Engineer: A glutamate on one of the target's strands hydrogen-bonds to the binder's backbone at the heart of this site. The target is a stress-response A/B barrel domain-containing protein from Candidatus Giovannonibacteria, and the binder is a 67-residue helical minibinder.

Target sequence: MQQDVQEGALWHAVLISFRKDASPAVRHEIYSRYQTIAKECGGRAAGILLWKVEENFDLRKGDHLLEIAVFESKEALEAFRAHPKHKELTDILREVADWRLGDIPCDASDFEGDEFKRTGPRHCSLGHIKGRVDIIDPDGEVPMYEIEEQGGYSWGCPHPLHTH

Starting binder: GVEEEMKEILKELYEKGAENYIEFHYKASQALLARVPPEEREKYQKIFNKLFYELEEKLTEKQKAEQ

This is the structural model for those sequences.
Amino acid sequence: MQQDVQEGALWHAVLISFRKDASPAVRHEIYSRYQTIAKECGGRAAGILLWKVEENFDLRKGDHLLEIAVFESKEALEAFRAHPKHKELTDILREVADWRLGDIPCDASDFEGDEFKRTGPRHCSLGHIKGRVDIIDPDGEVPMYEIEEQGGYSWGCPHPLHTH
Amino acid sequence: GVEEEMKEILKELYEKGAENYIEFHYKASQALLARVPPEEREKYQKIFNKLFYELEEKLTEKQKAEQ
């Protein structure tokens, strides 16, 4: 990551707010499509340097999914937006959701420093819900605790990092 | 029945402050609908959808009360 980030790279963040008529099945379908869309649009070779889409933990403002990405340049972001696979997904999304986005400069130094590795308490674990995965998820495959153990400081943690 | 099982799952998600509730509700719905006769699946899908919207509203209100 650090070697690929040059001048002109950018962080791209998107908050997606599903409308009330977006069924749970449609929401899940969109979430699932977002897991693979960056790769389908060319991935790293197309200048998509980082891609993560997850359910938003904080529902207070009505946002349900958060996309965090790094593009090597504005041109890479524009090419991603124009990609037929991306257009197909956003045509579906537009029927059931609204979204807003932000773009800020990304520097190679954003990926430096051991402090990201050692600031381990992303939050207190909700692992008891994952312990019920065999009841809810017949495939039993997605370990939520990986996210919770790797960092962050608000997920289920009793710390005074309160919401505002 | 499957309706009561879904309610128990969603109550637990609510009480534990569930993350990834869209995924868990979907997975639970698929698992429970597989146990329903095909001719009743549309009926139970509608019930599970209603419970989803209720869960989402309750989770949102819980978080707002903590502001």

Analyst: That glutamate is the target's E55, which meets binder residues 21 to 23 at the start of helix 2. Helix 3 lies against the target's P24, R27, L59 and R60. All structures and binding changes here are computed predictions, not observations.

Engineer: What happens with G to F at position 17 and Y to S at position 26?

Analyst: The mutant is predicted to diminish binding, so the starting design remains the incumbent. Loop position 17 makes no steady contact either way. In helix 2, Y26 rests on the target's A25 and H28, whereas serine hydrogen-bonds to H28 but loses A25, and the pose shifts. Either lost packing or a stiffer loop could be responsible.

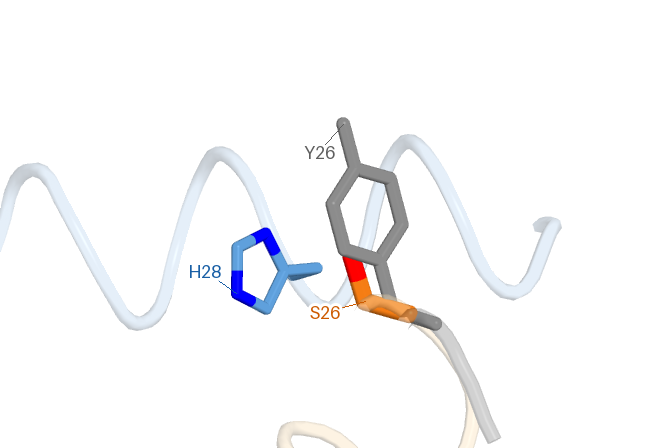
Y to S at position 26 beside the target's H28, with the old side chain gray, the new one orange and target residues blue. Throughout, dashed lines are the polar contacts of just the one model drawn; the discussion ignores those that don't recur across predictions.

Engineer: And K to S at position 27, in helix 2?

Analyst: The predicted effect is neutral, and the incumbent stays. K27 only grazes the target's H28, and serine has no steady partner, so there seems little to lose in this pose. The binder shifts, taking its Y26 off the target's A25.

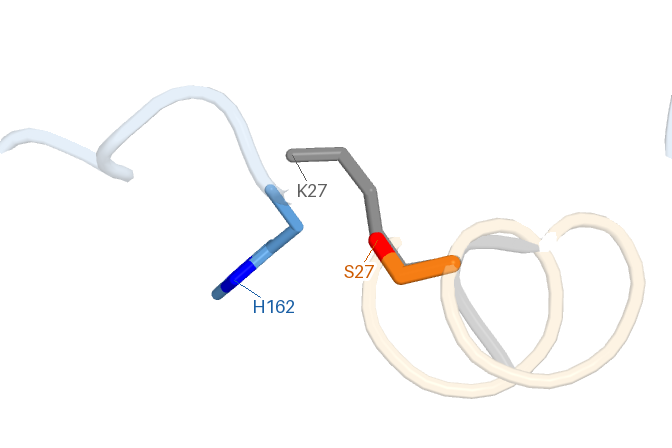
K to S at position 27, with the target's H162.

Engineer: How about F to Y at position 52, in helix 3?

Analyst: Affinity is expected to stay about level, so F52 remains. Both rings lie against the target's P24 and R27, and the hydroxyl appears tolerated. As the pose shifts, binder F24 gains the target's L161 while binder Y26 loses A25.

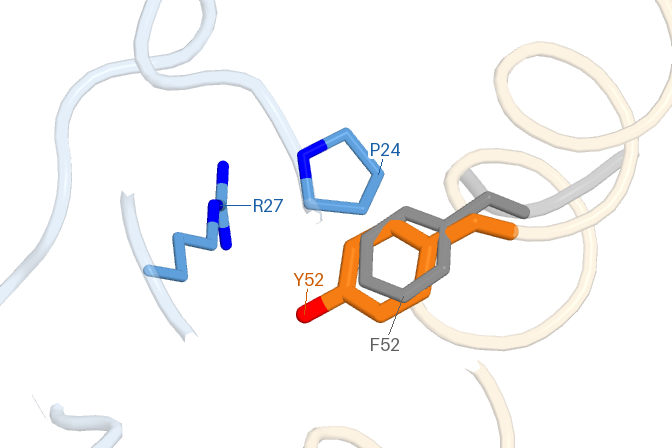
F to Y at position 52, with the target's P24 and R27.

Engineer: What about E to T at position 23 with Y to L at position 53?

Analyst: This pair is predicted to boost binding and becomes the incumbent. E23 puts a negative charge beside the target's E55. Threonine keeps the backbone hydrogen bond to E55, adds another, and packs against the target's H28. In helix 3, L53 gives up tyrosine's hydrogen bond to the target's A22 backbone and just brushes K20 and R27. Relieved repulsion is a plausible explanation, though neither change is isolated.

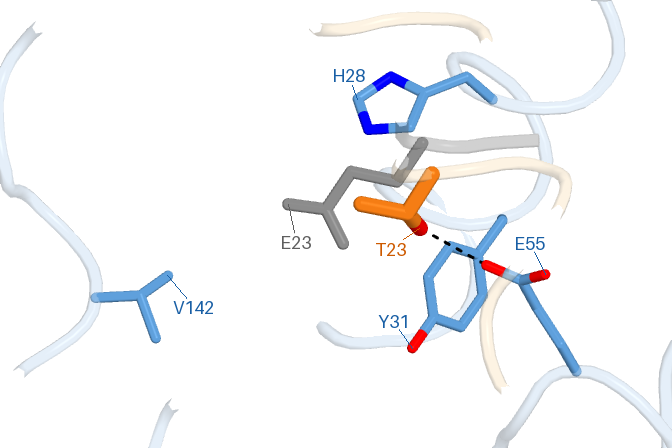
E to T at position 23, with the target's H28, Y31, E55 and V142.

Engineer: And K to A at position 27 with A to F at position 28?

Analyst: The predicted effect is negative, and neither is kept. In this incumbent, K27 lies on the target's I136 and forms a salt bridge with D137; alanine does neither. F28 reaches the target's I129, R132, V133 and I136, where A28 merely skims I135 and I136, but the pose shifts. The lost bridge or the ring's bulk may outweigh the added packing.

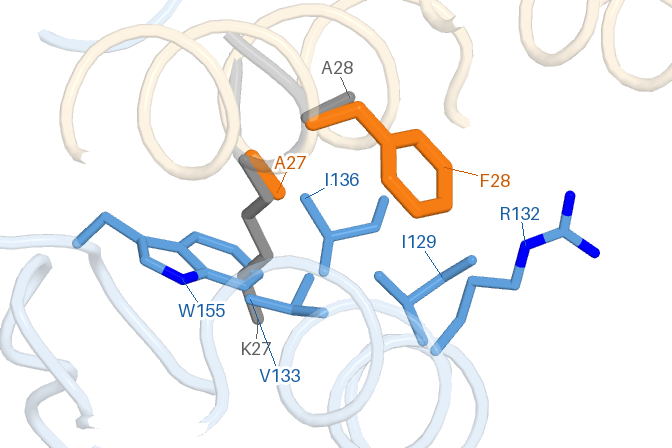
K to A at position 27 and A to F at position 28, near the target's I129, R132, V133 and I136.

Engineer: Suppose it is K to R at position 27 with F to L at position 52?

Analyst: That is expected to reduce affinity sharply, so the incumbent holds. Arginine keeps the charge yet loses the target's I136 and D137. Leucine still touches the target's P24 but no longer R27, perhaps because it lacks a broad, flat face. In the shifted pose, binder T60 also leaves the target's L59. Either change could carry the cost.

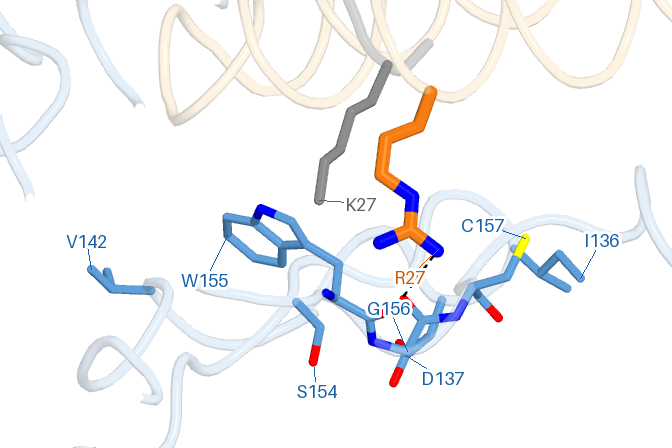
K to R at position 27, near the target's I136, D137 and V142.

Engineer: What comes of E to T at position 19 and F to Q at position 52?

Analyst: The predicted effect is strongly negative, and both are dropped. In the loop, T19 stays on the target's F57 but loses glutamate's hydrogen bond to S125. Q52, like leucine, keeps the target's P24 and loses R27, which again casts suspicion on removing the ring. The binder moves, and its A18, T23 and Y26 lose packing, which a new salt bridge from its E57 to the target's K20 apparently cannot offset.

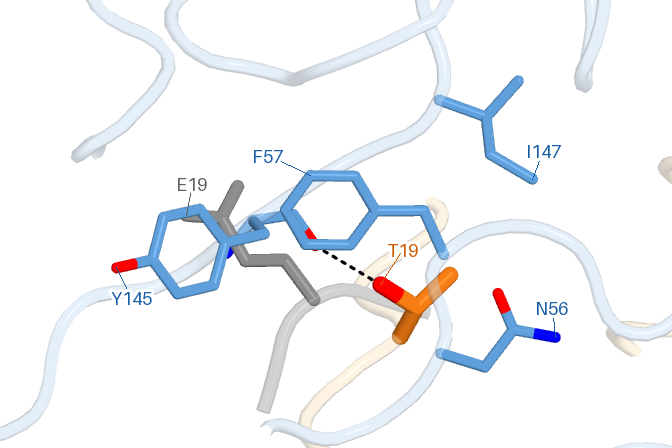
E to T at position 19, near the target's N56 and F57.

Engineer: And N to L at position 20, in the same loop?

Analyst: It is predicted to diminish binding, so N20 stays. Asparagine hardly meets the target's E55, while leucine presses against it. The pose shifts: binder A18 leaves the target's L59, and binder Q63 trades the target's D58 for L59. A greasy group may be a poor neighbor for that carboxylate, or the loop may prefer asparagine's backbone shape.

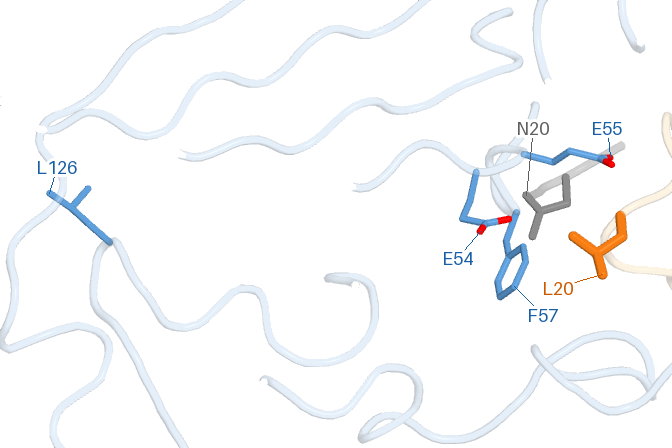
N to L at position 20, with the target's E54, E55, F57 and L126.

Engineer: How does K to V at position 16 fare with N to W at position 49?

Analyst: Predicted binding is essentially unchanged, as is the incumbent. In helix 1, valine loses lysine's packing around the target's S125, L126 and I129 and its hydrogen bond to the S125 backbone. In helix 3, tryptophan spreads over the target's D21 through P24, where asparagine touches only P24. Gains and losses may cancel, or both positions may matter little.

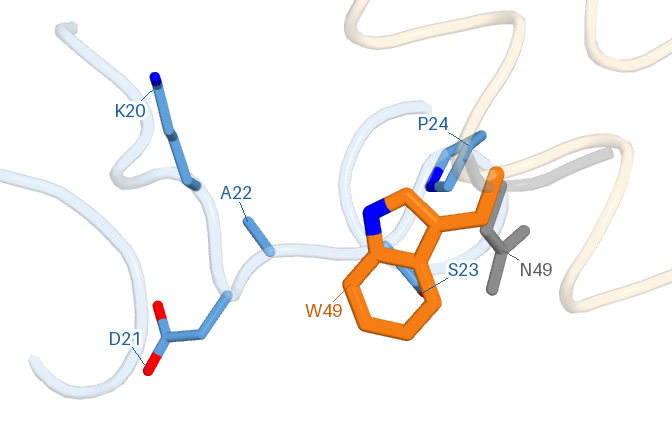
N to W at position 49, with the target's K20 through P24.

Engineer: What about E to Y at position 56 and K to Y at position 64?

Analyst: A large drop in affinity is expected, with no reliable pose, and the mutant is set aside. In the incumbent's helix 3, E56 forms a salt bridge with the target's R27, and K64 lies against R60. Tyrosine cannot supply that negative charge, a likely cost, though the added bulk at either position could also matter.

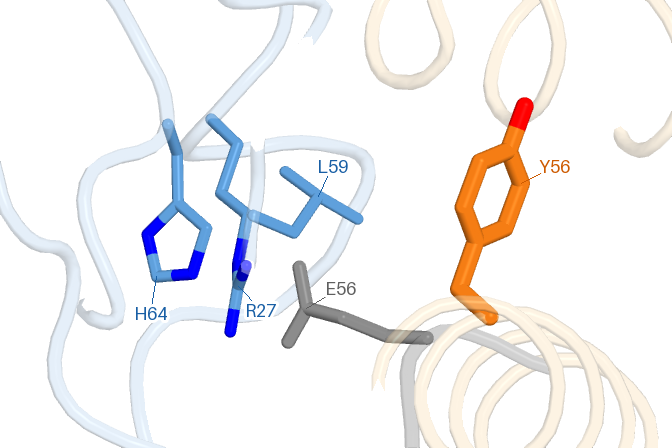
E to Y at position 56, laid onto the earlier pose beside the target's R27, L59 and H64.

Engineer: And K to G at position 16 with E to Y at position 19?

Analyst: The predicted effect is negligible, so neither is adopted. Glycine sheds lysine's contacts and only brushes the target's H128. Y19 keeps the target's F57 without the hydrogen bond to S125, and binder I9 picks up the target's I136. The bonds to S125 appear dispensable.

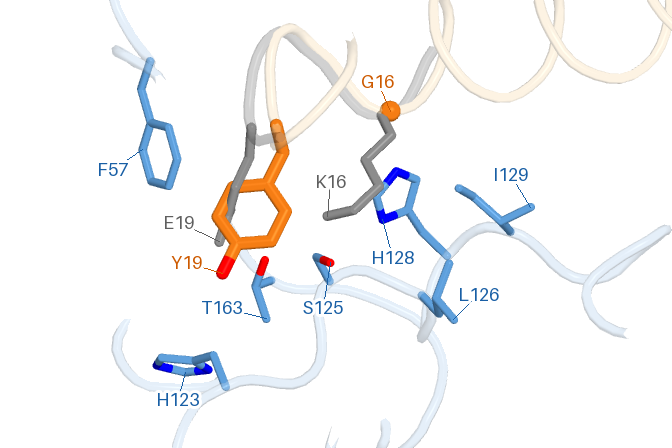
K to G at position 16 and E to Y at position 19, near the target's F57, S125, H128 and I129.

Engineer: What does H to F at position 25 do, in helix 2?

Analyst: It is expected to enhance affinity, and this mutant takes over as incumbent. Both rings sit on the target's P24, but phenylalanine is less polar and probably suits proline's hydrocarbon ring better. Nearby, binder L53 settles against the target's K20, while binder N49 leaves P24.

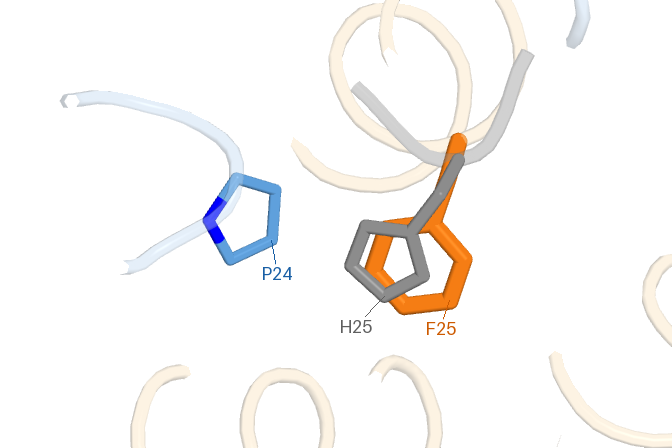
H to F at position 25, with the target's P24.

Engineer: And E to Y at position 19 on its own?

Analyst: No real difference in binding is predicted, so E19 stays. Either side chain rests on the target's F57, and pairing it with an aromatic ring seems to add nothing.

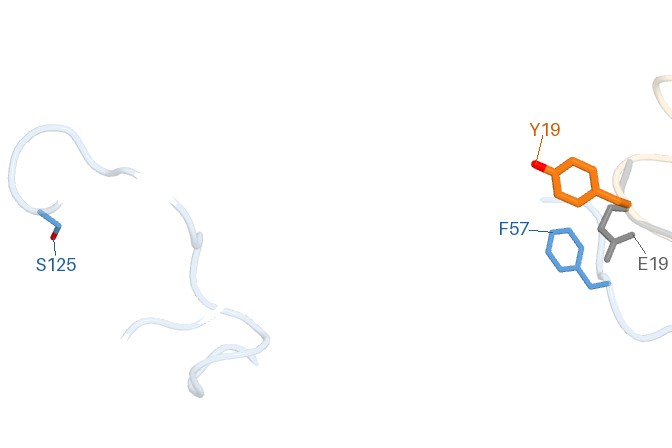
E to Y at position 19, with the target's F57 and S125.

Engineer: How about L to I at position 53?

Analyst: Expected affinity is about the same, and L53 is retained. Both isomers lie along the target's K20, presumably offering similar nonpolar surface. The pose shifts and binder E57 forms a salt bridge with that lysine, without evident benefit.

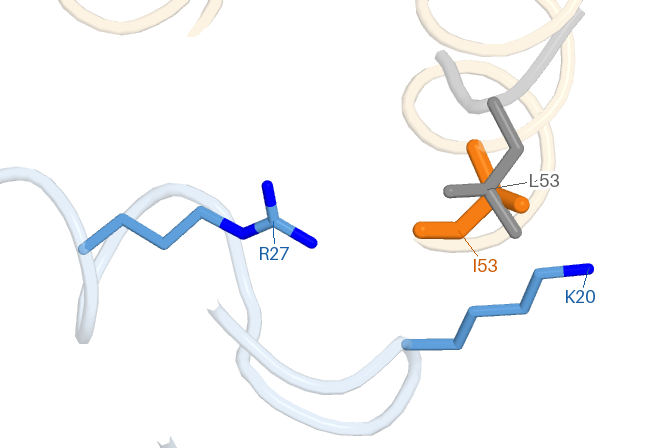
L to I at position 53, with the target's K20 and R27.

Engineer: What follows from F to A at position 25 and F to G at position 52?

Analyst: The mutant is predicted to diminish binding greatly, has no trustworthy pose, and is discarded. In the incumbent, both rings cover the target's P24, and F52 also meets R27. Removing them probably strips that patch of its packing, and glycine may weaken helix 3 as well.

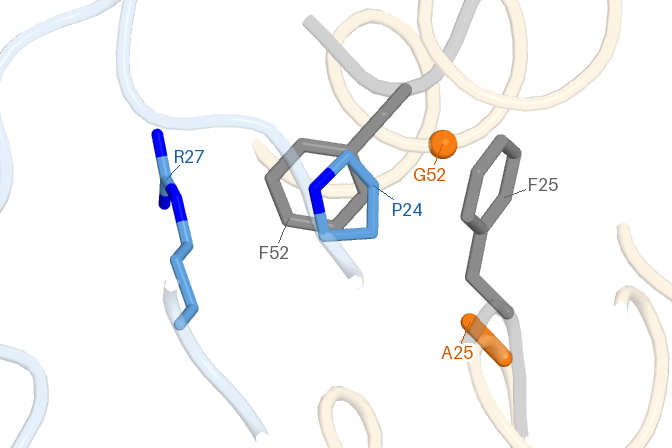
F to A at position 25 and F to G at position 52, near the target's P24 and R27.

Engineer: And Y to S at position 21 with L to I at position 53?

Analyst: Here the predicted effect is severely negative, with no dependable pose, so the incumbent stands. Isoleucine alone is neutral on this same design, which points to position 21. Y21 packs against the target's L59 while its backbone bonds to E55. Serine could make that bond too, so the ring probably supplies needed packing and steadies the backbone.

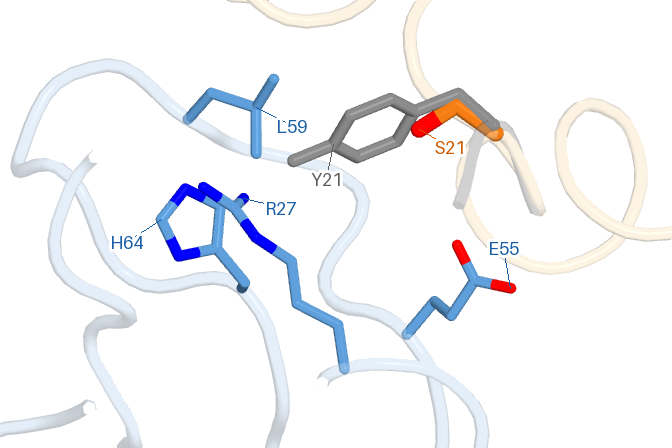
Y to S at position 21, near the target's R27, E55, L59 and H64.

Engineer: What about E to D at position 19 with L to S at position 53?

Analyst: Binding is predicted to hold roughly steady, and neither is carried forward. Aspartate still touches the target's F57, while serine nearly loses K20. The pose shifts, and binder Q67 gains a hydrogen bond to the target's R60. Neither position looks demanding.

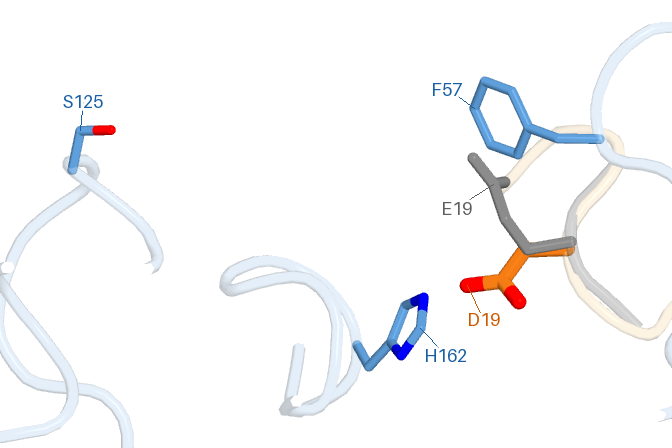
E to D at position 19, with the target's F57, S125 and H162.

Engineer: And T to V at position 60 with K to E at position 64, both in helix 3?

Analyst: The pair is predicted to boost binding and becomes the incumbent. Valine replaces threonine's hydroxyl with a methyl against the target's L59, which the binder's own L59 now packs against too. E64, like lysine, lies beside the target's R60, but with the opposite charge, although no salt bridge appears. Better nonpolar and charge matching could both contribute, and their shares are unknown.

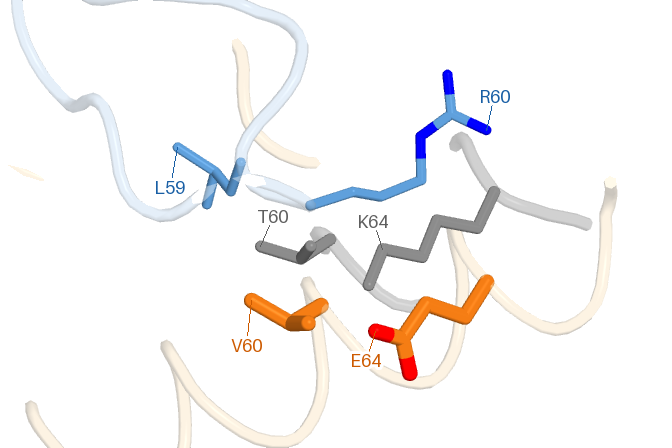
T to V at position 60 and K to E at position 64, with the target's L59 and R60.

Engineer: Which design comes out best overall?

Analyst: That one, which carries T23, F25, L53, V60 and E64. Its modelled interface is confident, and it is expected to bind far better than the start.

Final binder: GVEEEMKEILKELYEKGAENYITFFYKASQALLARVPPEEREKYQKIFNKLFLELEEKLVEKQEAEQ

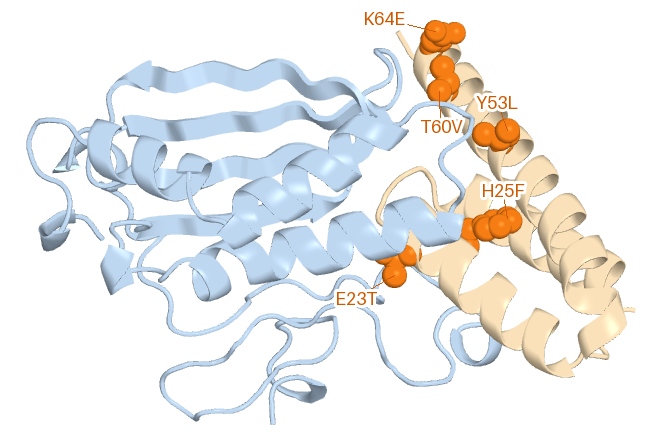
The final complex, with the target pale blue, the binder pale orange and side chains that differ from the start as orange spheres.

Engineer: So what does this target want from a binder?

Analyst: The predictions favor a binder backbone at positions 21 to 23 bonded to the target's E55, with a ring at 21 and a small, uncharged hydroxyl side chain at 23. They favor aromatics at 25 and 52 over the target's P24, and nonpolar packing from 21, 59 and 60 on its L59. The favored charges complement the target's: binder E56 by R27, E64 by R60, and, in the final pose, K27 by D137 and E141. Several of these preferences rest on paired changes and are less certain.

Binder positions 16, 19 and 53 look permissive. The predictions argue against losing the rings at 21 and 52, placing leucine at 20, and probably putting an acid at 23 or giving up the one at 56. Bulk that merely adds contacts, as at 28 or 49, brings no predicted gain in these mutants.